# A nanobody against a nickel superoxide dismutase maturation protease

A tryptophan on a β-strand marks this site on the nickel-type superoxide dismutase maturation protease of a Chloroflexota bacterium. A leucine and a tyrosine lie nearby, along with a proline-rich tail. The binder was a nanobody, numbered here sequentially, as is the target. Every structure and binding outcome below was computed rather than measured.

Target sequence: MPGRRWRFAAFPMRIHGSSMLPLLPEGALVLAVPVSARTVLRVGDVVAARRPDRPQVELIKRISEIRAPGTYYLLGDNPLESTDSRHFGVVTQEHMTARVRWRYWPFPPRALS

Starting nanobody: QVQLQESGGGLVQAGGSLRLSCAASGTDFDEDAFGWYRQAPGKQREWVAGILPLGIAFYADFVKGRFTISRDNAKNTVFLQMNSLKPEDTAVYYCNRIGPSSSGGGDPWGKGTQVTVSS

The two are predicted to dock like this:
């Protein structure tokens, strides 16, 4: 176990694709925090999640609706370029890998929710 | 309630240095991101520097290596070390949590701390 830093295990990610335009353009740099079964997620949060019908595919979308406890309807911010819950349905907590918290490039830095 | 209090401003000659402090309370400091902003008379408030969790720091282009943002998680304090100060750095300096709006921070603005650089 890492020492005292395991409590906050933030990690960087690079954004690919156009589904989260305009806030997250291709190549945007973000800081994410891991999601566990106990993590509370809210409408408006941006998450990294495994696609339920193709678990090797990880995508970044915004929670637009909580349909039931631990059951989320995910949409891209750019609907014309997004494959999301309109296509594969709701995503459950077990498929959530991270909450994407801040964009730190492009400048200026912004919180995502 | 989040409270942010700026201090450390003053009058200094061009080429001098100042260290600003931002004491934070009412937040989970280690997991929050903070920024320094400034507002000169007749100008809009502008972002100066930002610091994320884990100490990842970023700067506006006009800083050009003269300022350093840092954080002390044990003291719940954010700092701005300002070196090689120029008269155009004269402004009221504010700290805030980094928020979702491009125009401002995530909390109500404090009083700020005045920095005045004389030539």
């Amino acid at each position: 176990m890492p020492g005292r830093r395991w409590r906050f295990a933030a990690f960087p990610m690079r954004i690919h694709g156009s589904s989260m335009l305009p806030l997250l353009p291709e190549g945007a740099l973000v800081l994410a925090v891991p999601v566990s079964a106990r993590t509370v997620l809210r409408v408006g949060d941006v998450v990294a999640a495994r696609r339920p019908d193709r678990p090797q595919v990880e995508l970044i979308k915004r929670i637009s609706e909580i349909r039931a406890p631990g059951t989320y309807y995910l949409l891209g911010d750019n609907p014309l370029e997004s494959t999301d819950s309109r296509h594969f349905g709701v995503v459950t907590q077990e498929h959530m890998t991270a909450r994407v918290r801040w964009r730190y490039w492009p400048f200026p830095p912004r919180a995502l929710s | 309630q989040v409270q942010l209090q700026e201090s450390g401003g003053g009058l200094v000659q061009a080429g001098g240095s100042l260290r600003l402090s931002c004491a934070a309370s009412g937040t989970d400091f280690d997991e929050d991101a903070f920024g320094w902003y400034r507002q000169a008379p007749g100008k809009q408030r502008e972002w100066v520097a930002g610091i994320l969790p884990l100490g990842i720091a970023f700067y506006a282009d006009f800083v050009k290596g003269r300022f350093t943002i840092s954080r002390d998680n044990a003291k719940n304090t954010v700092f701005l070390q300002m070196n090689s100060l120029k008269p155009e750095d004269t402004a009221v300096y504010y700290c805030n949590r980094i928020g979702p709006s491009s125009s401002g921070g995530g909390d109500p603005w404090g009083k700020g701390t005045q920095v005045t650089v004389s030539s």

In the starting model, the nanobody's CDR1 and CDR2 loops lay against the target's Phe8, Leu31, Trp102, Tyr104 and Phe107. Framework residue Trp47 and CDR3 met the tail, from Phe107 to Ala111. Each trial edited the nanobody and was compared with the best design so far, called the reference.

## CDR3 and the target's tail

The predicted verdict on Pro100→Gln was greatly reduced binding. The backbone of Pro100, in CDR3, had formed a hydrogen bond with the target's Arg110, whereas the variant could not be placed with confidence. Proline restricts backbone rotation, so its ring may have held the loop in a shape suited to the tail.

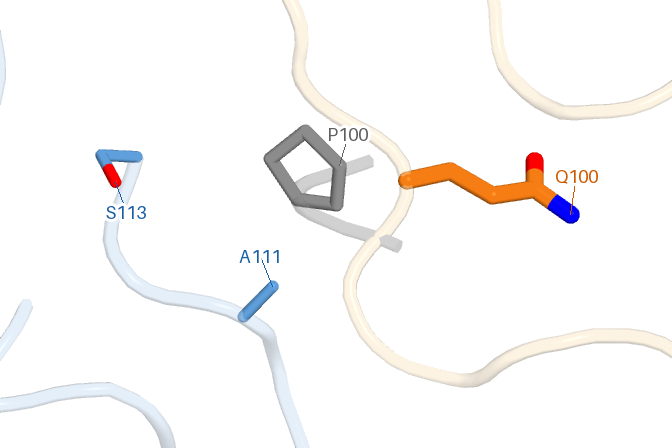
Pro100→Gln overlaid on the earlier pose near the target's Ala111 and Ser113, with the old side chain gray, the new one orange and target residues blue. Here and below, any dashes link polar atoms that lie close in one sampled model; a bond that most other predictions lack is treated as absent in the text.

Predicted affinity after Gly99→Pro + Ser102→Arg fell steeply. Gly99 had made a backbone-to-backbone hydrogen bond with the target's Ala111, and Ser102 had rested against its Arg110. No reliable pose remained. Proline lacks an amide hydrogen to donate, and a new arginine could repel Arg110, so either edit might have been responsible.

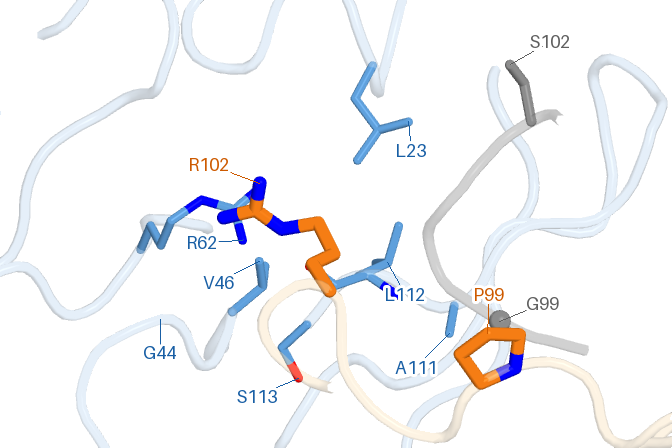
Gly99→Pro + Ser102→Arg overlaid on the earlier pose, with target residues including Arg62, Ala111 and Ser113.

## CDR2 and its neighbouring loops

Under Asp30→Glu + Phe58→Thr, the modelled interaction was favoured, and this variant became the reference. Position 30, in CDR1, made no lasting contact with either side chain. In CDR2, Thr58 kept phenylalanine's contacts with the target's Tyr104 and Phe107, while the binder's Ile56 newly packed against Leu31 and Tyr104. A smaller residue at 58 may have let CDR2 settle closer, although neither edit was tested alone.

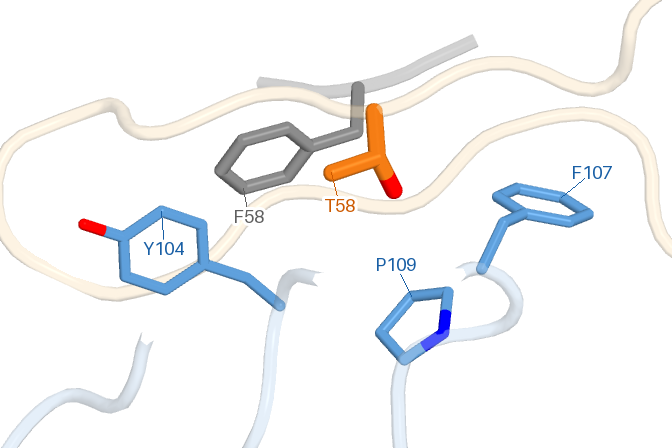
Phe58→Thr beside the target's Tyr104, Phe107 and Pro109.

The computed verdict on Leu54→Ile + Ile56→Gly was much weaker binding. Position 54 moved from the target's Ala10 to its Leu31. Gly56, having no side chain, gave up the packing on Leu31 and Tyr104, and Thr58 also lost touch with Tyr104. Uncovering this hydrophobic patch was a plausible cause, but the pair did not isolate it.

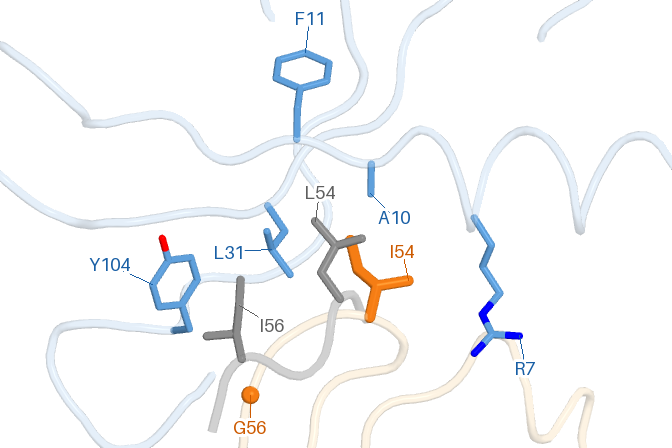
Leu54→Ile + Ile56→Gly near the target's Ala10, Leu31 and Tyr104.

Expected affinity after Pro100→Arg was far lower. In this reference, the CDR3 proline only grazed the target's Arg110, Ala111 and Ser113, yet replacing it again left the pose uncertain. Since neutral glutamine had also fared badly, loss of the ring's rigidity was a likelier common explanation than charge.

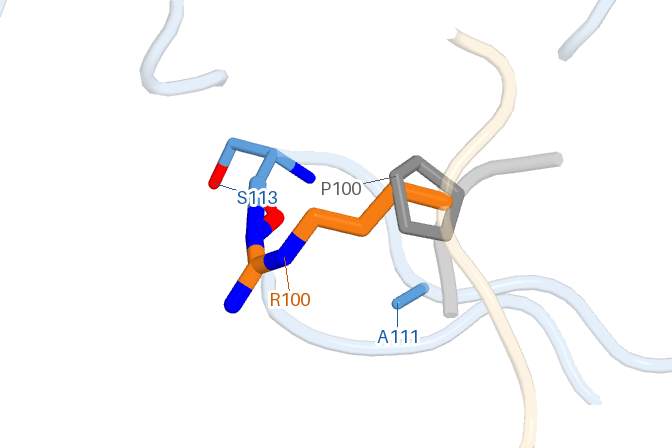
Pro100→Arg beside the target's Ala111 and Ser113.

Under Glu30→Pro + Leu52→Tyr, the predicted interaction was strongly disfavoured. Tyr52, in CDR2, reached the same target residues as leucine had: Leu31, Trp102 and Tyr104. Position 30 still made no stable contact, but its neighbour Glu31 came away from the target's Phe8. Proline may have distorted CDR1, or tyrosine may have fitted poorly despite keeping the same partners.

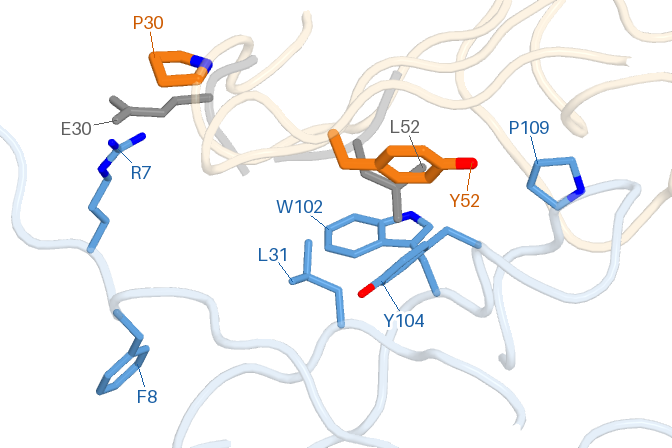
Glu30→Pro + Leu52→Tyr with target residues including Phe8, Leu31, Trp102 and Tyr104.

The modelled verdict on Glu30→Tyr + Ile56→Gln was a large loss of binding. No dependable pose emerged. Glu30 had had no regular partner, whereas Ile56 had covered the target's Leu31 and Tyr104. A polar amide is a poor match for such a surface, though the tyrosine may also have contributed.

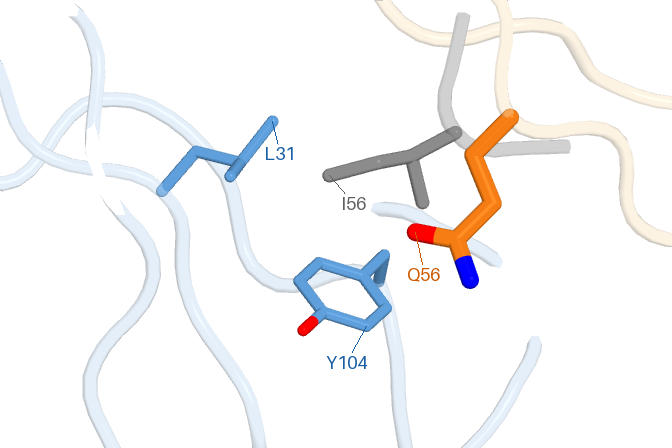
Ile56→Gln beside the target's Leu31 and Tyr104.

Computed affinity after Tyr59→Glu improved, and the edit was carried forward in the new reference. Both side chains, at the end of CDR2, merely brushed the target's Phe107, and the binder's Thr58 lost its contact with Tyr104. These contacts did not explain the gain.

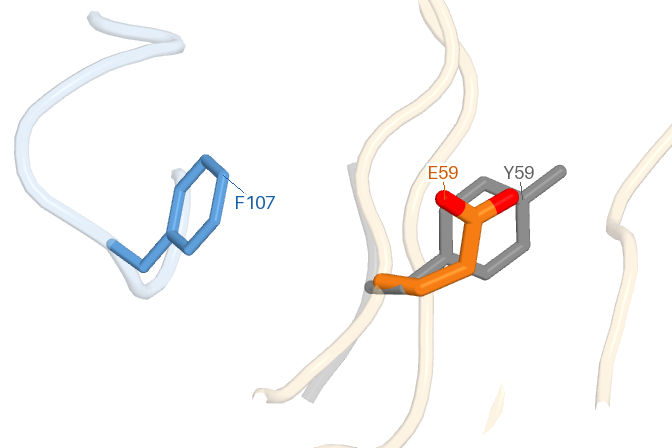
Tyr59→Glu near the target's Phe107.

Under Pro53→Tyr + Ile56→Glu, the expected interaction was heavily disfavoured. Pro53 had sat against the target's Leu31 and Trp102, and Ile56 against Leu31 and Tyr104. The variant had no convincing placement. It exchanged a compact ring for a bulky one and brought a charge to a nonpolar patch, either of which could have disrupted CDR2 packing.

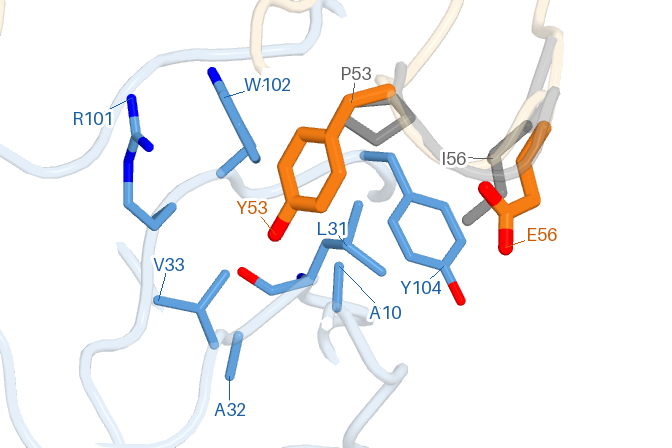
Pro53→Tyr + Ile56→Glu overlaid on the earlier pose, with target residues including Leu31, Trp102 and Tyr104.

The predicted verdict on Ile56→Leu was reduced binding. Leucine kept the contact with the target's Tyr104 but lost that with Leu31. The two side chains are isomers that branch at different carbons, which suggested that this position needed a particular shape as well as hydrophobicity.

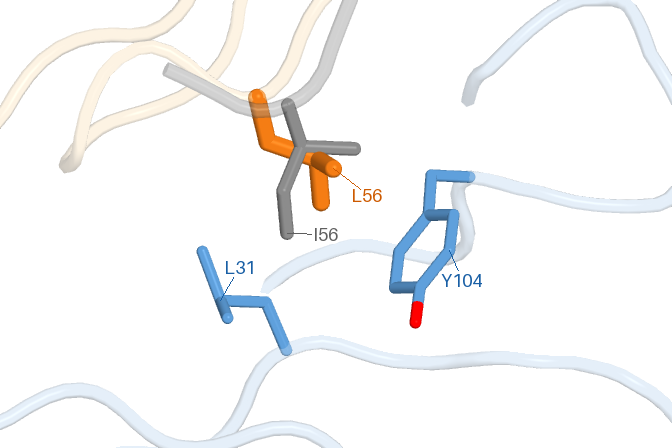
Ile56→Leu beside the target's Leu31 and Tyr104.

## CDR1 and the target's N-terminal segment

Modelled affinity after Glu31→Tyr + Ile98→Val dropped sharply. In this reference, the binder's Glu31 formed a salt bridge with the target's Arg5, while Ile98, in CDR3, packed against Pro109 and Arg110. The variant's position could not be settled. It had both removed a charge and shortened a packing side chain, and the two effects could not be separated.

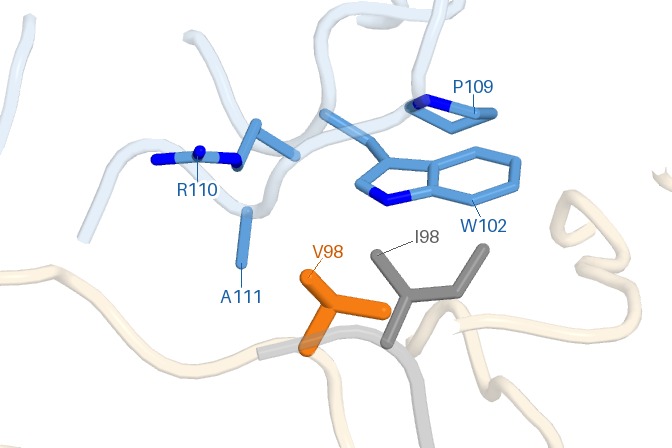
Ile98→Val near the target's Trp102, Pro109, Arg110 and Ala111.

Under Glu31→Met + Ala33→Trp, the computed interaction was again strongly disfavoured, with no trustworthy pose. Methionine could not replace the salt bridge to Arg5. The binder's Ala33 had lain directly against the target's Trp102, where a large indole ring may not have had room. Neither edit could be blamed alone.

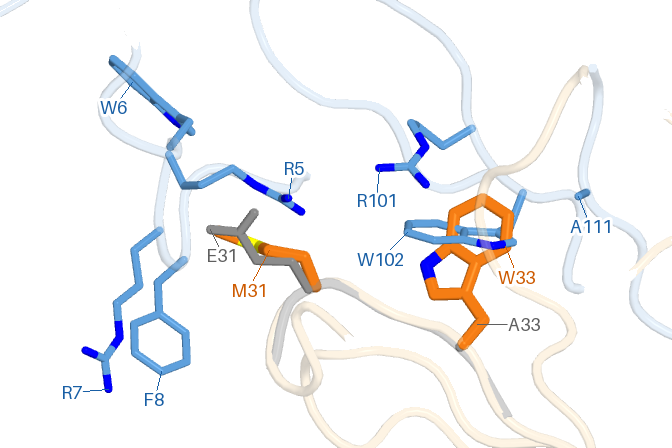
Glu31→Met + Ala33→Trp overlaid on the earlier pose, with target residues including Arg5, Phe8 and Trp102.

The expected verdict on Glu31→Trp was weaker binding. The new ring packed against the target's Trp6, but the salt bridge with Arg5 was gone. This single edit suggested that an acid suited the arginine-rich segment better than added aromatic contact did.

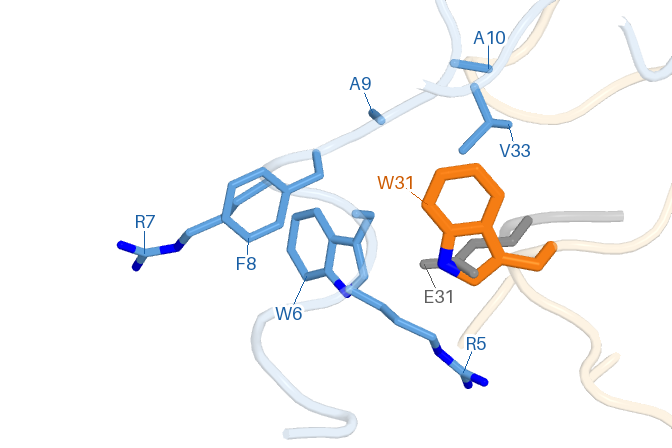
Glu31→Trp near the target's Arg5, Trp6, Arg7 and Phe8.

## The patch around the target's Leu31

Predicted affinity after Leu52→Arg was greatly reduced. Leucine had nestled among the target's Leu31, Trp102 and Tyr104, and the arginine variant yielded no credible pose. Arginine can pair with aromatic rings, but here it was probably too long and too costly to bury. Like the earlier tyrosine, it was larger and more polar than leucine.

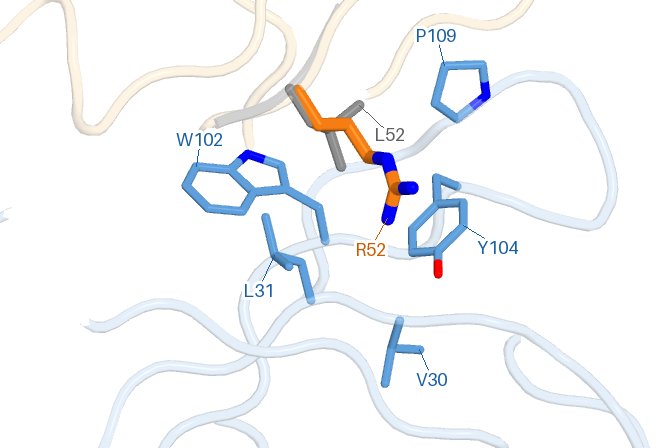
Leu52→Arg overlaid on the earlier pose near the target's Leu31, Trp102 and Tyr104.

Under Leu54→Val, the modelled interaction was essentially unaffected, and the reference was retained. Valine exchanged the contact with the target's Ala10 for one with Leu31, as isoleucine had done. That tolerance pointed to Gly56 as the likelier cause of the loss with Leu54→Ile + Ile56→Gly.

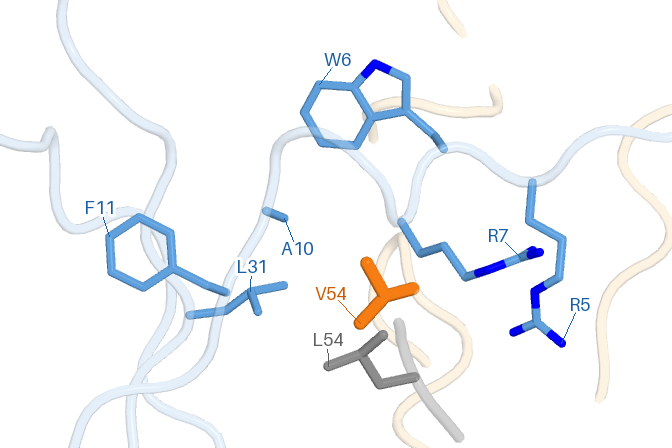
Leu54→Val with target residues including Ala10, Phe11 and Leu31.

The computed verdict on Ile56→Val was greatly reduced binding. Valine shares isoleucine's β-branch but is one carbon shorter, and it touched the target's Tyr104 without reaching Leu31. Together with the leucine result, this implied that spanning the patch took both isoleucine's length and its branching.

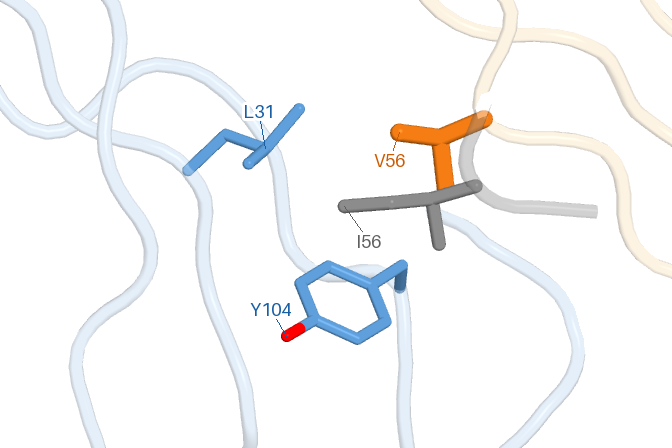
Ile56→Val beside the target's Leu31 and Tyr104.

## The rim of the interface

Expected affinity after Ser101→Gly improved, and this design became the reference. Before and after, this CDR3 position made only glancing contact with the target's Arg110, so the contacts offered no explanation. Glycine may have allowed a more comfortable backbone turn after Pro100.

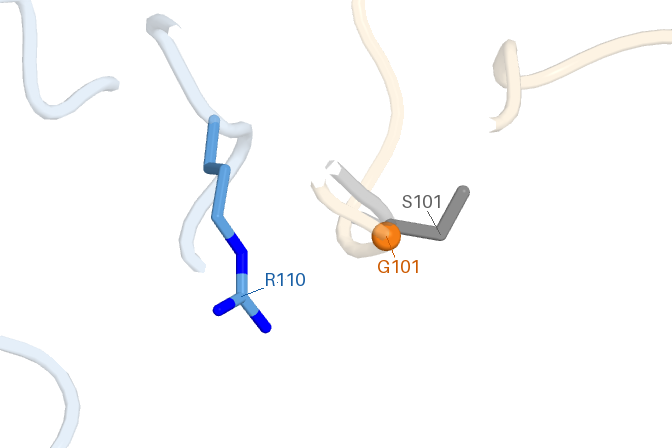
Ser101→Gly near the target's Arg110.

Under Glu31→Arg, the predicted interaction was disfavoured. In this reference, Glu31 packed against the target's Phe8 rather than pairing with Arg5, and arginine packed there too. The reversed charge may have been unwelcome near the target's Arg5 and Arg7, consistent with the losses whenever this acid was replaced.

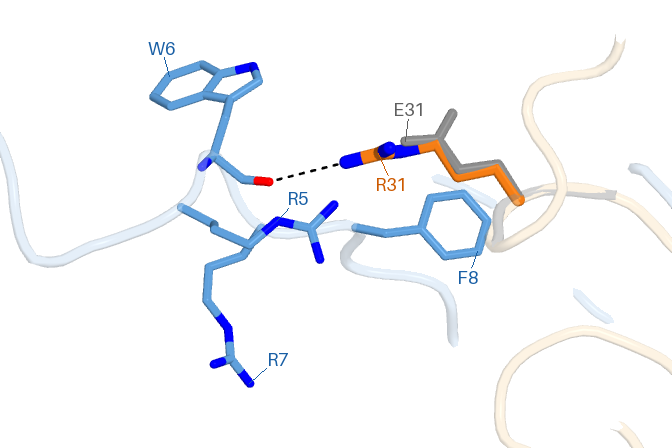
Glu31→Arg near the target's Arg5, Trp6, Arg7 and Phe8.

## The assembled interface

The best design overall carried Asp30→Glu + Phe58→Thr + Tyr59→Glu + Ser101→Gly. Its predicted binding was far better than that of the starting nanobody, and its interface was modelled with confidence.

Final nanobody: QVQLQESGGGLVQAGGSLRLSCAASGTDFEEDAFGWYRQAPGKQREWVAGILPLGIATEADFVKGRFTISRDNAKNTVFLQMNSLKPEDTAVYYCNRIGPGSSGGGDPWGKGTQVTVSS

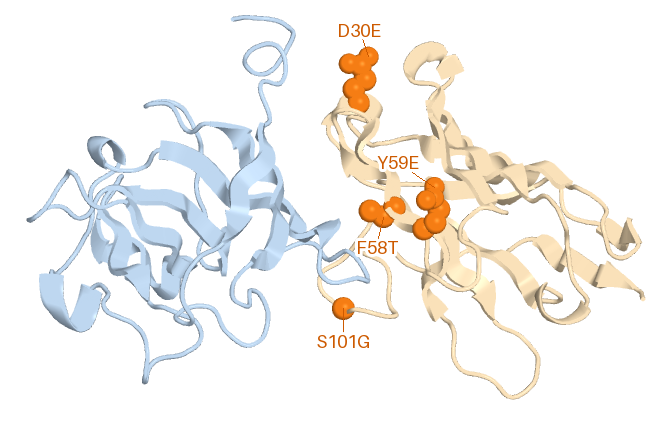
The whole final complex, with the target pale blue, the binder pale orange and side chains that differ from the start shown as orange spheres.

## What this target wants from a binder

The predictions favour closely fitted nonpolar side chains over the target's Leu31, Trp102 and Tyr104. In the binder, that means leucine at 52 and isoleucine at 56, where even leucine or valine falls short. Compact Ala33 and Pro53 complete the packing on Trp102, although both were changed only in paired edits. Position 54 accepts leucine or valine.

Along the target's tail, the models favour keeping Pro100 and the backbone hydrogen bonds from binder positions 99 and 100 to Ala111 and Arg110. Ile98 and the untested Trp47 supply packing there, and Thr58 meets Phe107. Near the basic N-terminal segment, glutamate is preferred at binder position 31. Glu59 and Gly101 are favoured at the margins, for reasons the contacts leave open.

The predictions argue against bulk or charge in the hydrophobic centre, against reshaping the side chain at 56, and against giving up the proline at 100 or the acid at 31.